Student: The target is an HTH cro/C1-type domain-containing protein: MSISYNRLWKLLIDKNMSVAEMRRAADIAPNTVTRMRKDQEVTMMVLEKICEVLDADFGDIVEYKK

The starting antibody Fv, numbered sequentially along its heavy (HC) and light (LC) chains, is: VH: QVQLVQSGAEVKKPGSSVKVSCKASGYTFTDYNLHWVRQAPGQGLEWMGIILGGGVFTYYNQRFKGRVTITADESTSTAYMELSSLRSEDTAVYYCARDMTIRVLDDYWGQGTLVTVSS VL: DIVMTQTPLSLSVTPGQPASISCRSSQSVLSYLGNNYLHWYLQKPGQSPQLLIYKASNRYSGVPDRFSGSGSGTDFTLKISRVEAEDVGVYYCMQNKGQPSTFGQGTKLEIK

Modelled complex:
């Protein structure tokens, strides 16, 4: 897999937030979260919404793994 | 109405493993994080780790050196904590707890599970 | 790890009198957004811990108003304005600003 969201999951723990809280605050679909849990692609808009909620940048929530 | 019901007390020998269950009811299991905390006899509370709602990610207190594994079964709304390579120092009451206070103002604990490790 | 230090470790109080418990953290638990990630729990004899105060000063639902919390950064205080028999147990402060989350040693409150 070339994409990892492990930084996102760790950031939620650091902010004492659940995945459900983040999903609802960012207004993203449950299926989108399911894809992210499987390290699958999502749109840039989804990443923007998450960054807004978490006061974060893209590199704080997603990384490229060779 | 929210309840966390844990499995019963266990007596274990050093070097073995224990798996404690925590069955949740009265809420949407995947919406909340679960924590595990233990308390040795006459001692304070020690945080062991967390599983995010939905079971995709866990984070552990490094003090346990990879001996702890937290899992969840969404179909039964049950979380599990397994502690391996047991030592006498692991004798404690083990608690599961929902959302230790931050974003959701509800804080619920299981009744505790005594694990006794003796030779 | 952020070390949480409680004083006193034991407290014996006449019913109706006030009680005060101090908690000091080895590092600030104040976030940039102004939240103190410091919480107070009571563990009554034979029971699981229960939340009293979250984010330093907010009473949890159903907690009597004789309990109050104050402080910021590294120094925190739990006060009971008039101790009652049901207040007996061990009080813990806990931080979840840094990981791992950590608890103070506990303060045992007894009625004399």
């Amino acid at each position: 897999m070339s994409i990892s969201y492990n930084r996102l999951w760790k950031l939620l723990i650091d902010k004492n937030m659940s995945v459900a809280e983040m999903r609802r605050a960012a207004d993203i679909a449950p299926n989108t979260v399911t894809r992210m849990r499987k390290d699958q692609e999502v749109t840039m808009m989804v990443l923007e919404k998450i960054c807004e909620v978490l006061d974060a940048d893209f590199g704080d929530i997603v990384e490229y793994k060779k | 109405q929210v309840q966390l019901v844990q499995s019963g007390a266990e007596v274990k020998k050093p070097g073995s493993s224990v798996k404690v269950s925590c069955k949740a009811s009265g809420y949407t299991f995947t919406d909340y994080n679960l924590h595990w905390v233990r308390q040795a006899p006459g001692q304070g509370l020690e945080w062991m780790g967390i599983i995010l709602g939905g079971g995709v990610f866990t984070y552990y207190n490094q003090r346990f050196k990879g001996r702890v594994t937290i899992t969840a079964d969404e179909s039964t709304s049950t979380a599990y904590m397994e502690l391996s390579s047991l030592r006498s120092e692991d004798t404690a009451v083990y608690y599961c707890a929902r959302d230790m206070t931050i974003r959701v103002l509800d804080d619920y604990w299981g009744q505790g599970t005594l694990v006794t490790v003796s030779s | 790890d952020i070390v949480m230090t409680q004083t006193p470790l034991s407290l014996s109080v006449t019913p109706g009198q006030p009680a005060s418990i101090s908690c000091r953290s080895s590092q600030s638990v104040l976030s940039y957004l102004g939240n103190n990630y410091l919480h107070w729990y009571l563990q009554k004899p034979g029971q699981s811990p229960q939340l009293l105060i979250y984010k330093a000063s907010n009473r949890y639902s159903g907690v009597p108003d004789r309990f109050s919390g104050s402080g910021s950064g590294t120094d925190f205080t739990l006060k009971i304005s008039r101790v009652e028999a049901e207040d007996v147990g061990v009080y813990y402060c806990m931080q979840n600003k840094g990981q791992p989350s950590t608890f103070g040693q506990g303060t045992k409150l007894e009625i004399k």

Tutor: All the structures and effects we discuss are computed predictions, untested by experiment.

Student: What does HC G53Q+R103G do?

Tutor: Predicted affinity falls. In the parent sequence, the HC Gly53 backbone hydrogen-bonds to target Arg37, and HC Arg103 rests against target Glu21. Glycine at 103 removes that side chain, but the mutant has no reliable pose to show the cause.

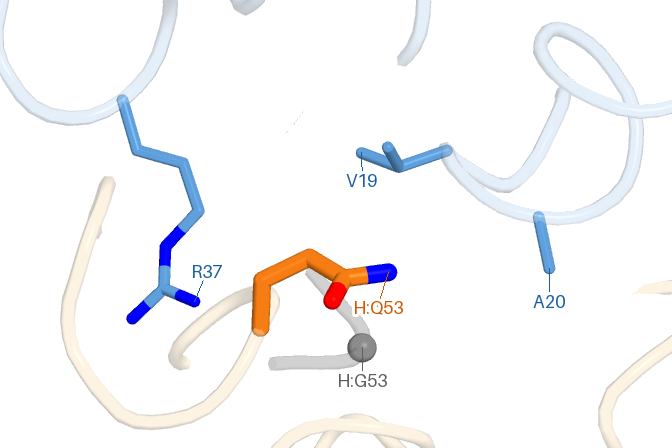
HC G53Q near target Val19, Ala20 and Arg37, with the old side chain gray, the new one orange and target residues blue. Dashes in these pictures mark polar contacts in a single prediction; the description keeps to bonds found in a majority of the models.

Student: And HC G53H+Y59D?

Tutor: It ranks lower. Histidine adds bulk near target Arg37, while aspartate removes the HC Tyr59 ring lying against target Lys10. Either could matter, as the new contacts are uncertain.

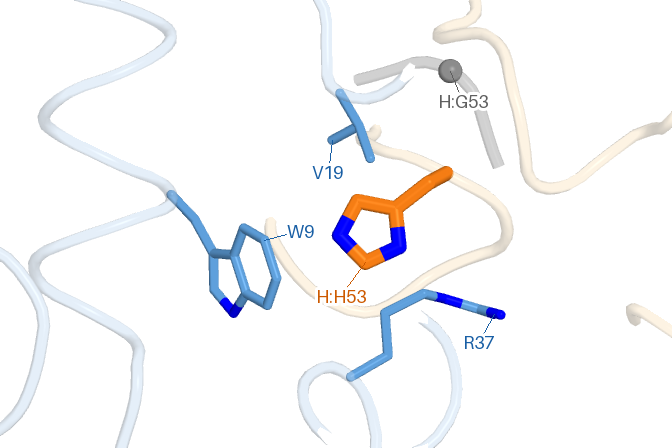
HC G53H near target Trp9, Val19 and Arg37.

Student: What about HC I102R + LC Q99F?

Tutor: This is expected to hurt. HC Ile102 normally touches target Asn16, and LC Gln99 meets target Ile13. The larger replacements may fit poorly, though their placement is unresolved.

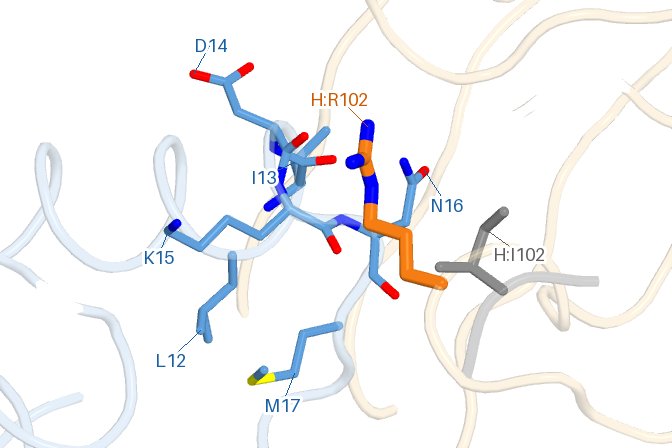
HC I102R overlaid on the parent pose, beside target Lys15, Asn16 and Met17.

Student: How does HC L52I+R103Y fare?

Tutor: It scores below the parent sequence. HC Leu52 nestles among target Trp9, Ile13 and Val19, a hydrophobic patch that may be sensitive to side-chain branching. Without a dependable structure, neither substitution can be singled out.

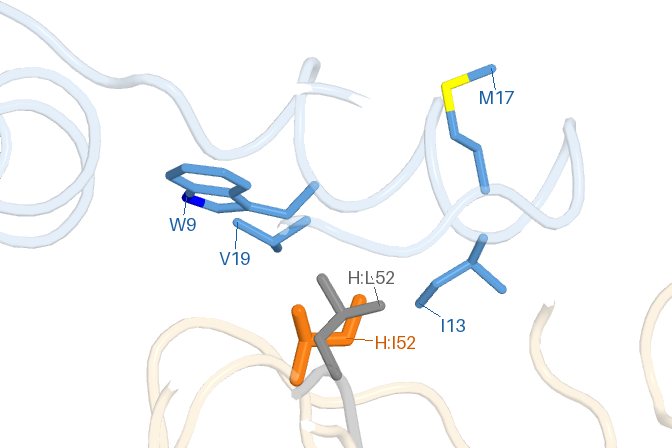
HC L52I among target Trp9, Ile13, Met17 and Val19.

Student: And HC I50F+I102Y?

Tutor: Predicted affinity decreases. HC Ile50 contacts target Ile13, and HC Ile102 contacts target Asn16. Aromatic rings might crowd these spots, but the mutant's geometry is uncertain.

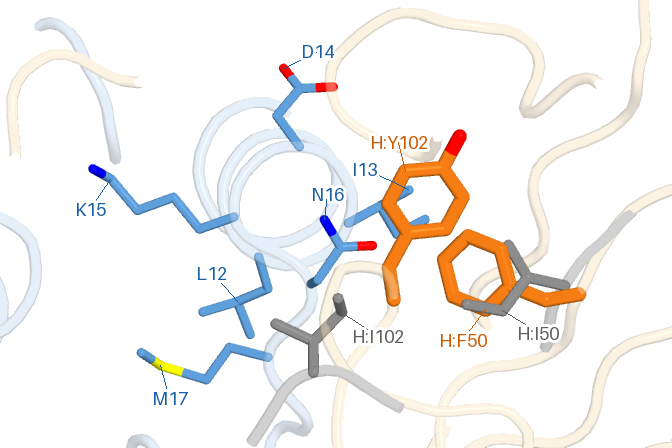
HC I50F+I102Y overlaid on the parent pose, with target Leu12 through Met17.

Student: What about HC I50F+R103M?

Tutor: It also ranks lower. The substitutions alter side chains facing target Ile13 and Glu21, and no trustworthy pose emerges. Both HC Phe50 mutants lose, which casts suspicion on that ring without isolating it.

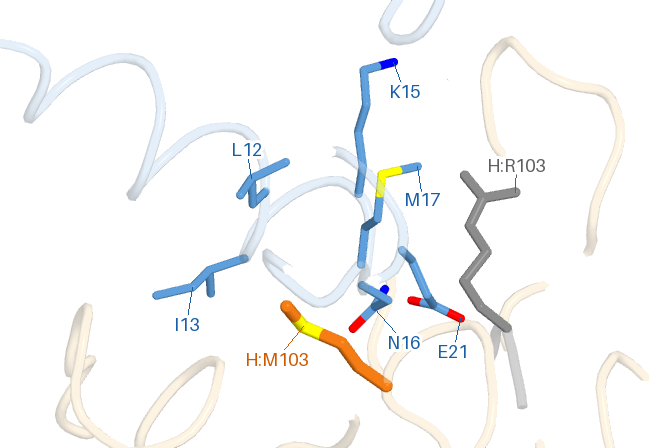
HC R103M overlaid on the parent pose, near target Asn16, Met17 and Glu21.

Student: What happens with HC I102Q + LC N96T?

Tutor: Predicted affinity falls. Both original residues touch target Asn16, with LC Asn96 hydrogen-bonding through backbone and side chain. That arrangement may be disturbed, though the mutant cannot be placed reliably.

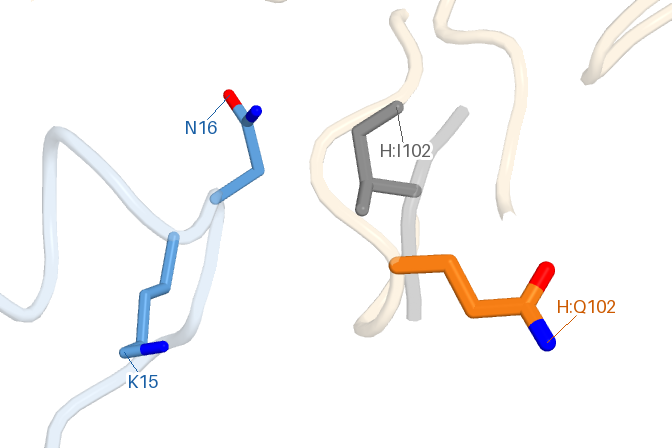
HC I102Q overlaid on the parent pose, beside target Lys15 and Asn16.

Student: And HC R103F + LC Y37W?

Tutor: Predicted affinity rises sharply, and this becomes the parent sequence. HC Phe103 keeps the contact with target Glu21 and adds a backbone hydrogen bond to it. LC Trp37 reaches target Asn16, whereas the smaller tyrosine had no lasting target contact.

Nearby, HC Thr101 now touches target Met17 and hydrogen-bonds to target Glu21, while HC Ile102 trades packing against target Asn16 for a backbone-to-backbone bond. The rings may together seat the HC CDR3 loop better.

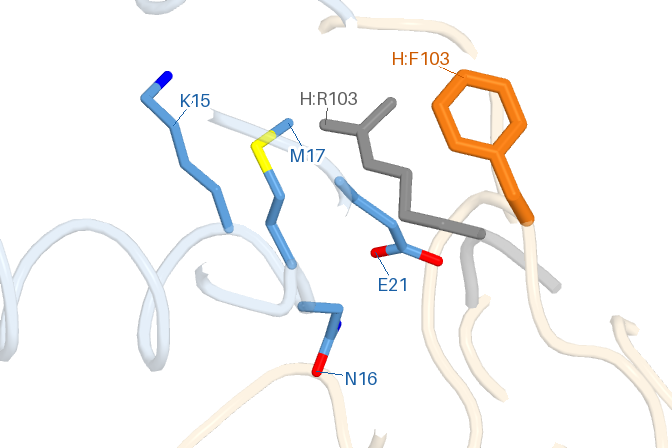
HC R103F with target Lys15, Asn16, Met17 and Glu21.

Student: What does HC I102Q + LC N96T do on this parent sequence?

Tutor: It ranks far lower. HC Ile102 and LC Asn96 both use their backbones to bond to target Asn16. New side chains could shift those backbones, but the pose is too uncertain to tell.

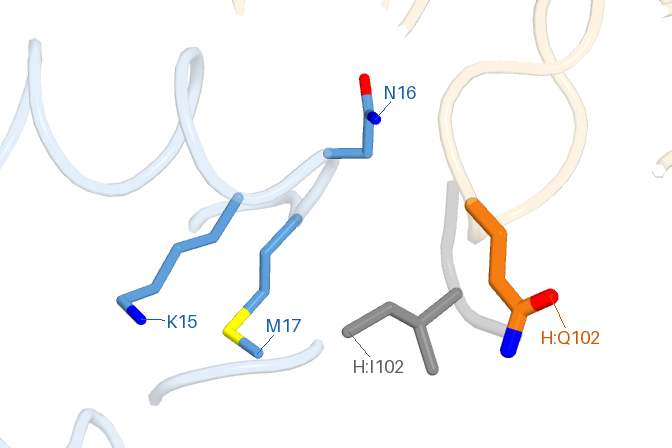
HC I102Q overlaid on the parent pose, near target Lys15, Asn16 and Met17.

Student: How about HC V104N + LC V29L?

Tutor: It scores above the parent sequence and replaces it. HC residue 104 keeps its backbone hydrogen bond to target Glu21, and LC residue 29 has no persistent target contact either way. The contacts do not explain the gain.

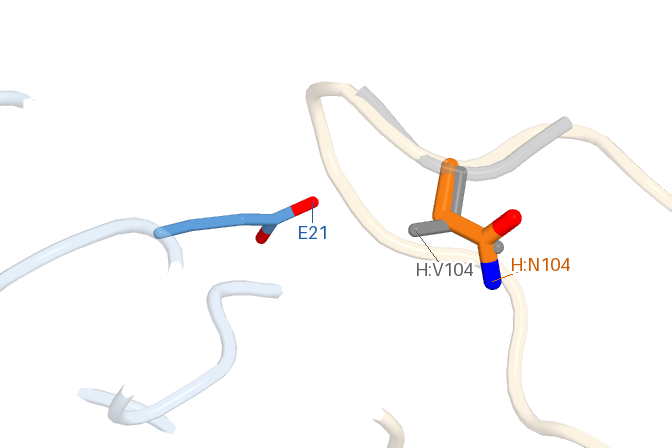
HC V104N beside target Glu21.

Student: And HC T101M + LC N96T?

Tutor: Predicted affinity falls steeply. HC Met101 touches target Ser18 and Glu21, giving up threonine's contacts with target Asn16 and Met17 and its hydrogen bond to Glu21. HC Leu52 also loses target Val19. Since LC Thr96 preserves the hydrogen bonding to target Asn16, the missing HC Thr101 hydroxyl is a plausible cause.

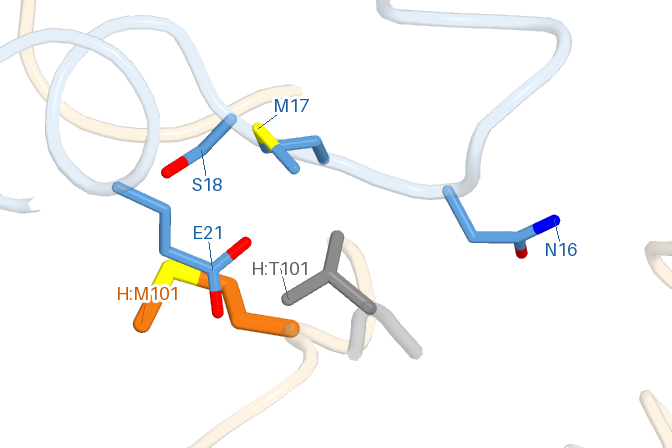
HC T101M with target Asn16, Met17, Ser18 and Glu21.

Student: What does HC I102Q + LC N96T give in this background?

Tutor: Predicted affinity increases, and both substitutions join the parent sequence. Both positions retain their backbone bonds to target Asn16. Yet LC residue 96 loses its side-chain bond there, and HC Phe103 loses its backbone bond to target Glu21, so the contacts leave the improvement unexplained. Only HC V104N + LC V29L has been added since this pair last lost, suggesting that its effect depends on context.

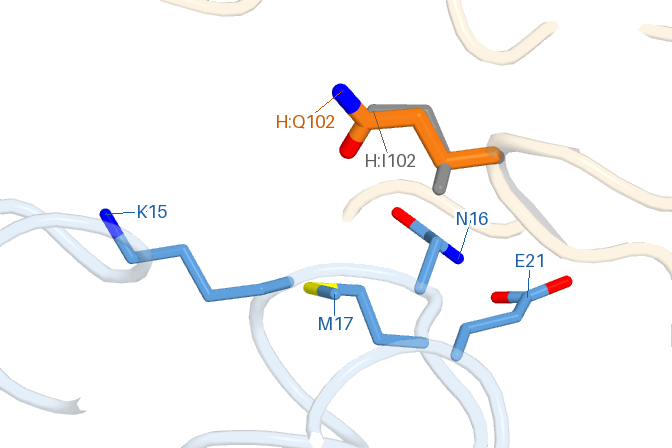
HC I102Q with target Lys15, Asn16, Met17 and Glu21.

Student: What about HC L52V+Y59P?

Tutor: This is expected to hurt greatly. The shorter HC Val52 keeps target Ile13 but loses Trp9 and Val19, and HC Pro59 meets target Ile13 instead of Lys10. HC Asn33 and Ile50 lose their contacts too. HC Thr30, Gly53 and Glu74 gain contacts with target Arg37, apparently too little to offset the lost packing.

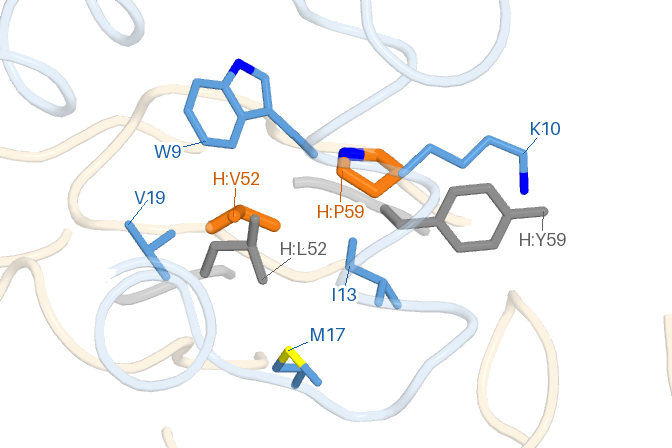
HC L52V+Y59P with target Trp9, Lys10, Ile13 and Val19.

Student: And HC D31E+G53K?

Tutor: It scores far below the parent sequence. HC Asp31 forms a salt bridge with target Arg24, touches target Ala20 and bonds through its backbone to target Ser18. HC Gly53 only grazes target Val19 and Arg37. Glutamate may be too long, or lysine repelled by that nearby arginine, but no reliable pose settles it.

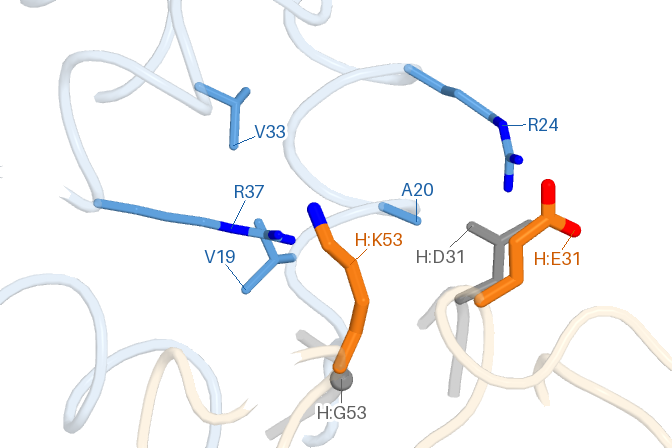
HC D31E+G53K overlaid on the parent pose, near target Val19, Ala20, Arg24 and Arg37.

Student: How does HC D31W+Q102V fare?

Tutor: Predicted affinity decreases. HC Trp31 retains the contacts with target Ser18 and Ala20 but, being uncharged, loses the salt bridge to target Arg24. HC Val102 keeps the backbone bond to target Asn16 and adds packing, so the lost charge pair seems the likelier cause.

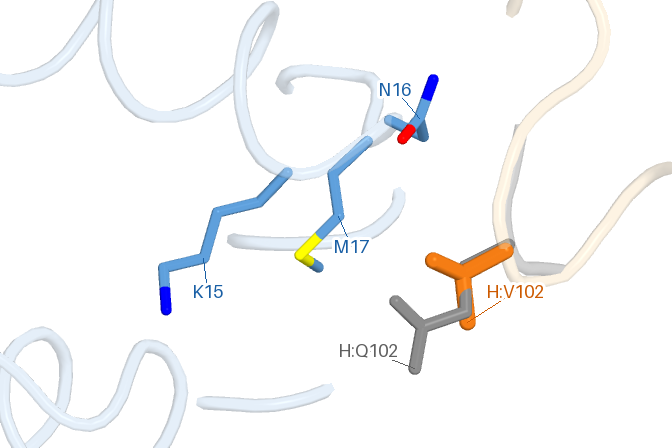
HC Q102V beside target Lys15, Asn16 and Met17.

Student: What about HC N104P + LC A56G?

Tutor: It ranks much lower. HC Pro104 has no backbone NH and loses the hydrogen bond to target Glu21. LC residue 56 makes no regular target contact before or after. HC Asn33, Tyr59 and Gln102 also lose their links to target Met17, Lys10 and Asn16, respectively. New salt bridges to target Arg23 and Arg37, and an LC Thr96 bond to target Asn16, seem not to compensate.

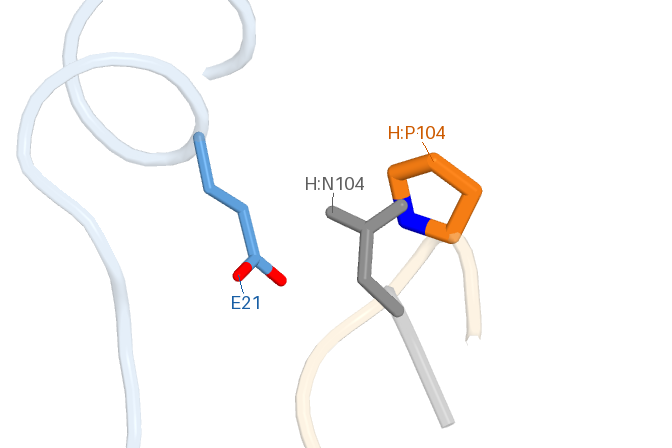
HC N104P beside target Glu21.

Student: And HC Y59L + LC T96S?

Tutor: Predicted affinity falls. HC Leu59 contacts target Ile13 rather than Lys10, while LC Ser96 keeps the backbone bond to target Asn16. Tyrosine's broad ring may suit the long lysine side chain better, though the methyl group lost at LC 96 could also matter.

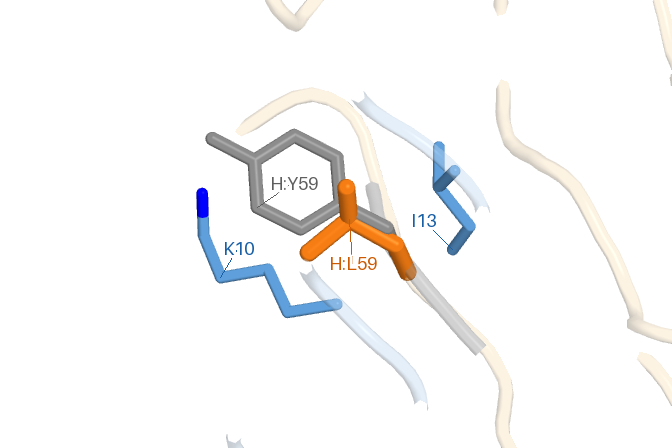
HC Y59L with target Lys10 and Ile13.

Student: Which design ranks highest overall?

Tutor: The one carrying HC I102Q+R103F+V104N and LC V29L+Y37W+N96T, which scores far above the start and has a confidently predicted interface: VH: QVQLVQSGAEVKKPGSSVKVSCKASGYTFTDYNLHWVRQAPGQGLEWMGIILGGGVFTYYNQRFKGRVTITADESTSTAYMELSSLRSEDTAVYYCARDMTQFNLDDYWGQGTLVTVSS VL: DIVMTQTPLSLSVTPGQPASISCRSSQSLLSYLGNNWLHWYLQKPGQSPQLLIYKASNRYSGVPDRFSGSGSGTDFTLKISRVEAEDVGVYYCMQTKGQPSTFGQGTKLEIK

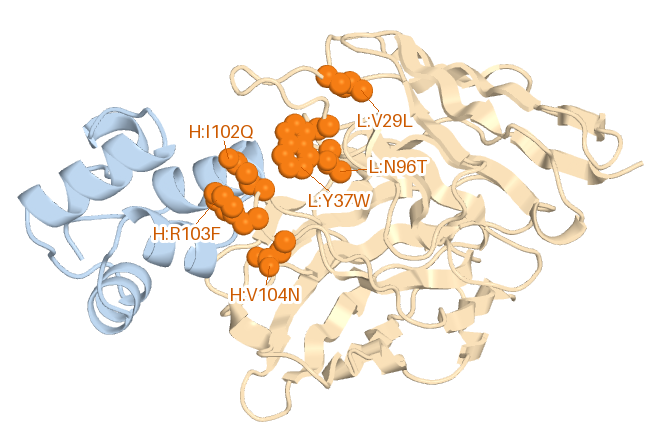
The final complex, with the target pale blue, the binder pale orange and side chains that differ from the start as orange spheres.

Student: What does this target want from a binder?

Tutor: The predictions favor hydrophobic and aromatic cover over target Trp9, Lys10, Ile13 and Val19, supplied by HC Ile50, Leu52, Val56, Phe57 and Tyr59, with LC Gln99 alongside. They also favor a short acid at HC 31 facing target Arg24, and HC Asn33 bonding to the target Met17 backbone.

Around target Asn16 and Glu21, they favor a small hydroxyl side chain at HC 101, phenylalanine at HC 103 paired with tryptophan at LC 37, and backbone hydrogen bonds from HC Gln102, HC Asn104 and LC Thr96. The preferred side chains at HC 102 and LC 96 depend on the surrounding sequence.

Because the substitutions come in pairs, individual blame is tentative. Still, the predictions argue against bulk at HC 50, 53 or 101, replacing HC Asp31, Leu52 or Tyr59, and proline at HC 104.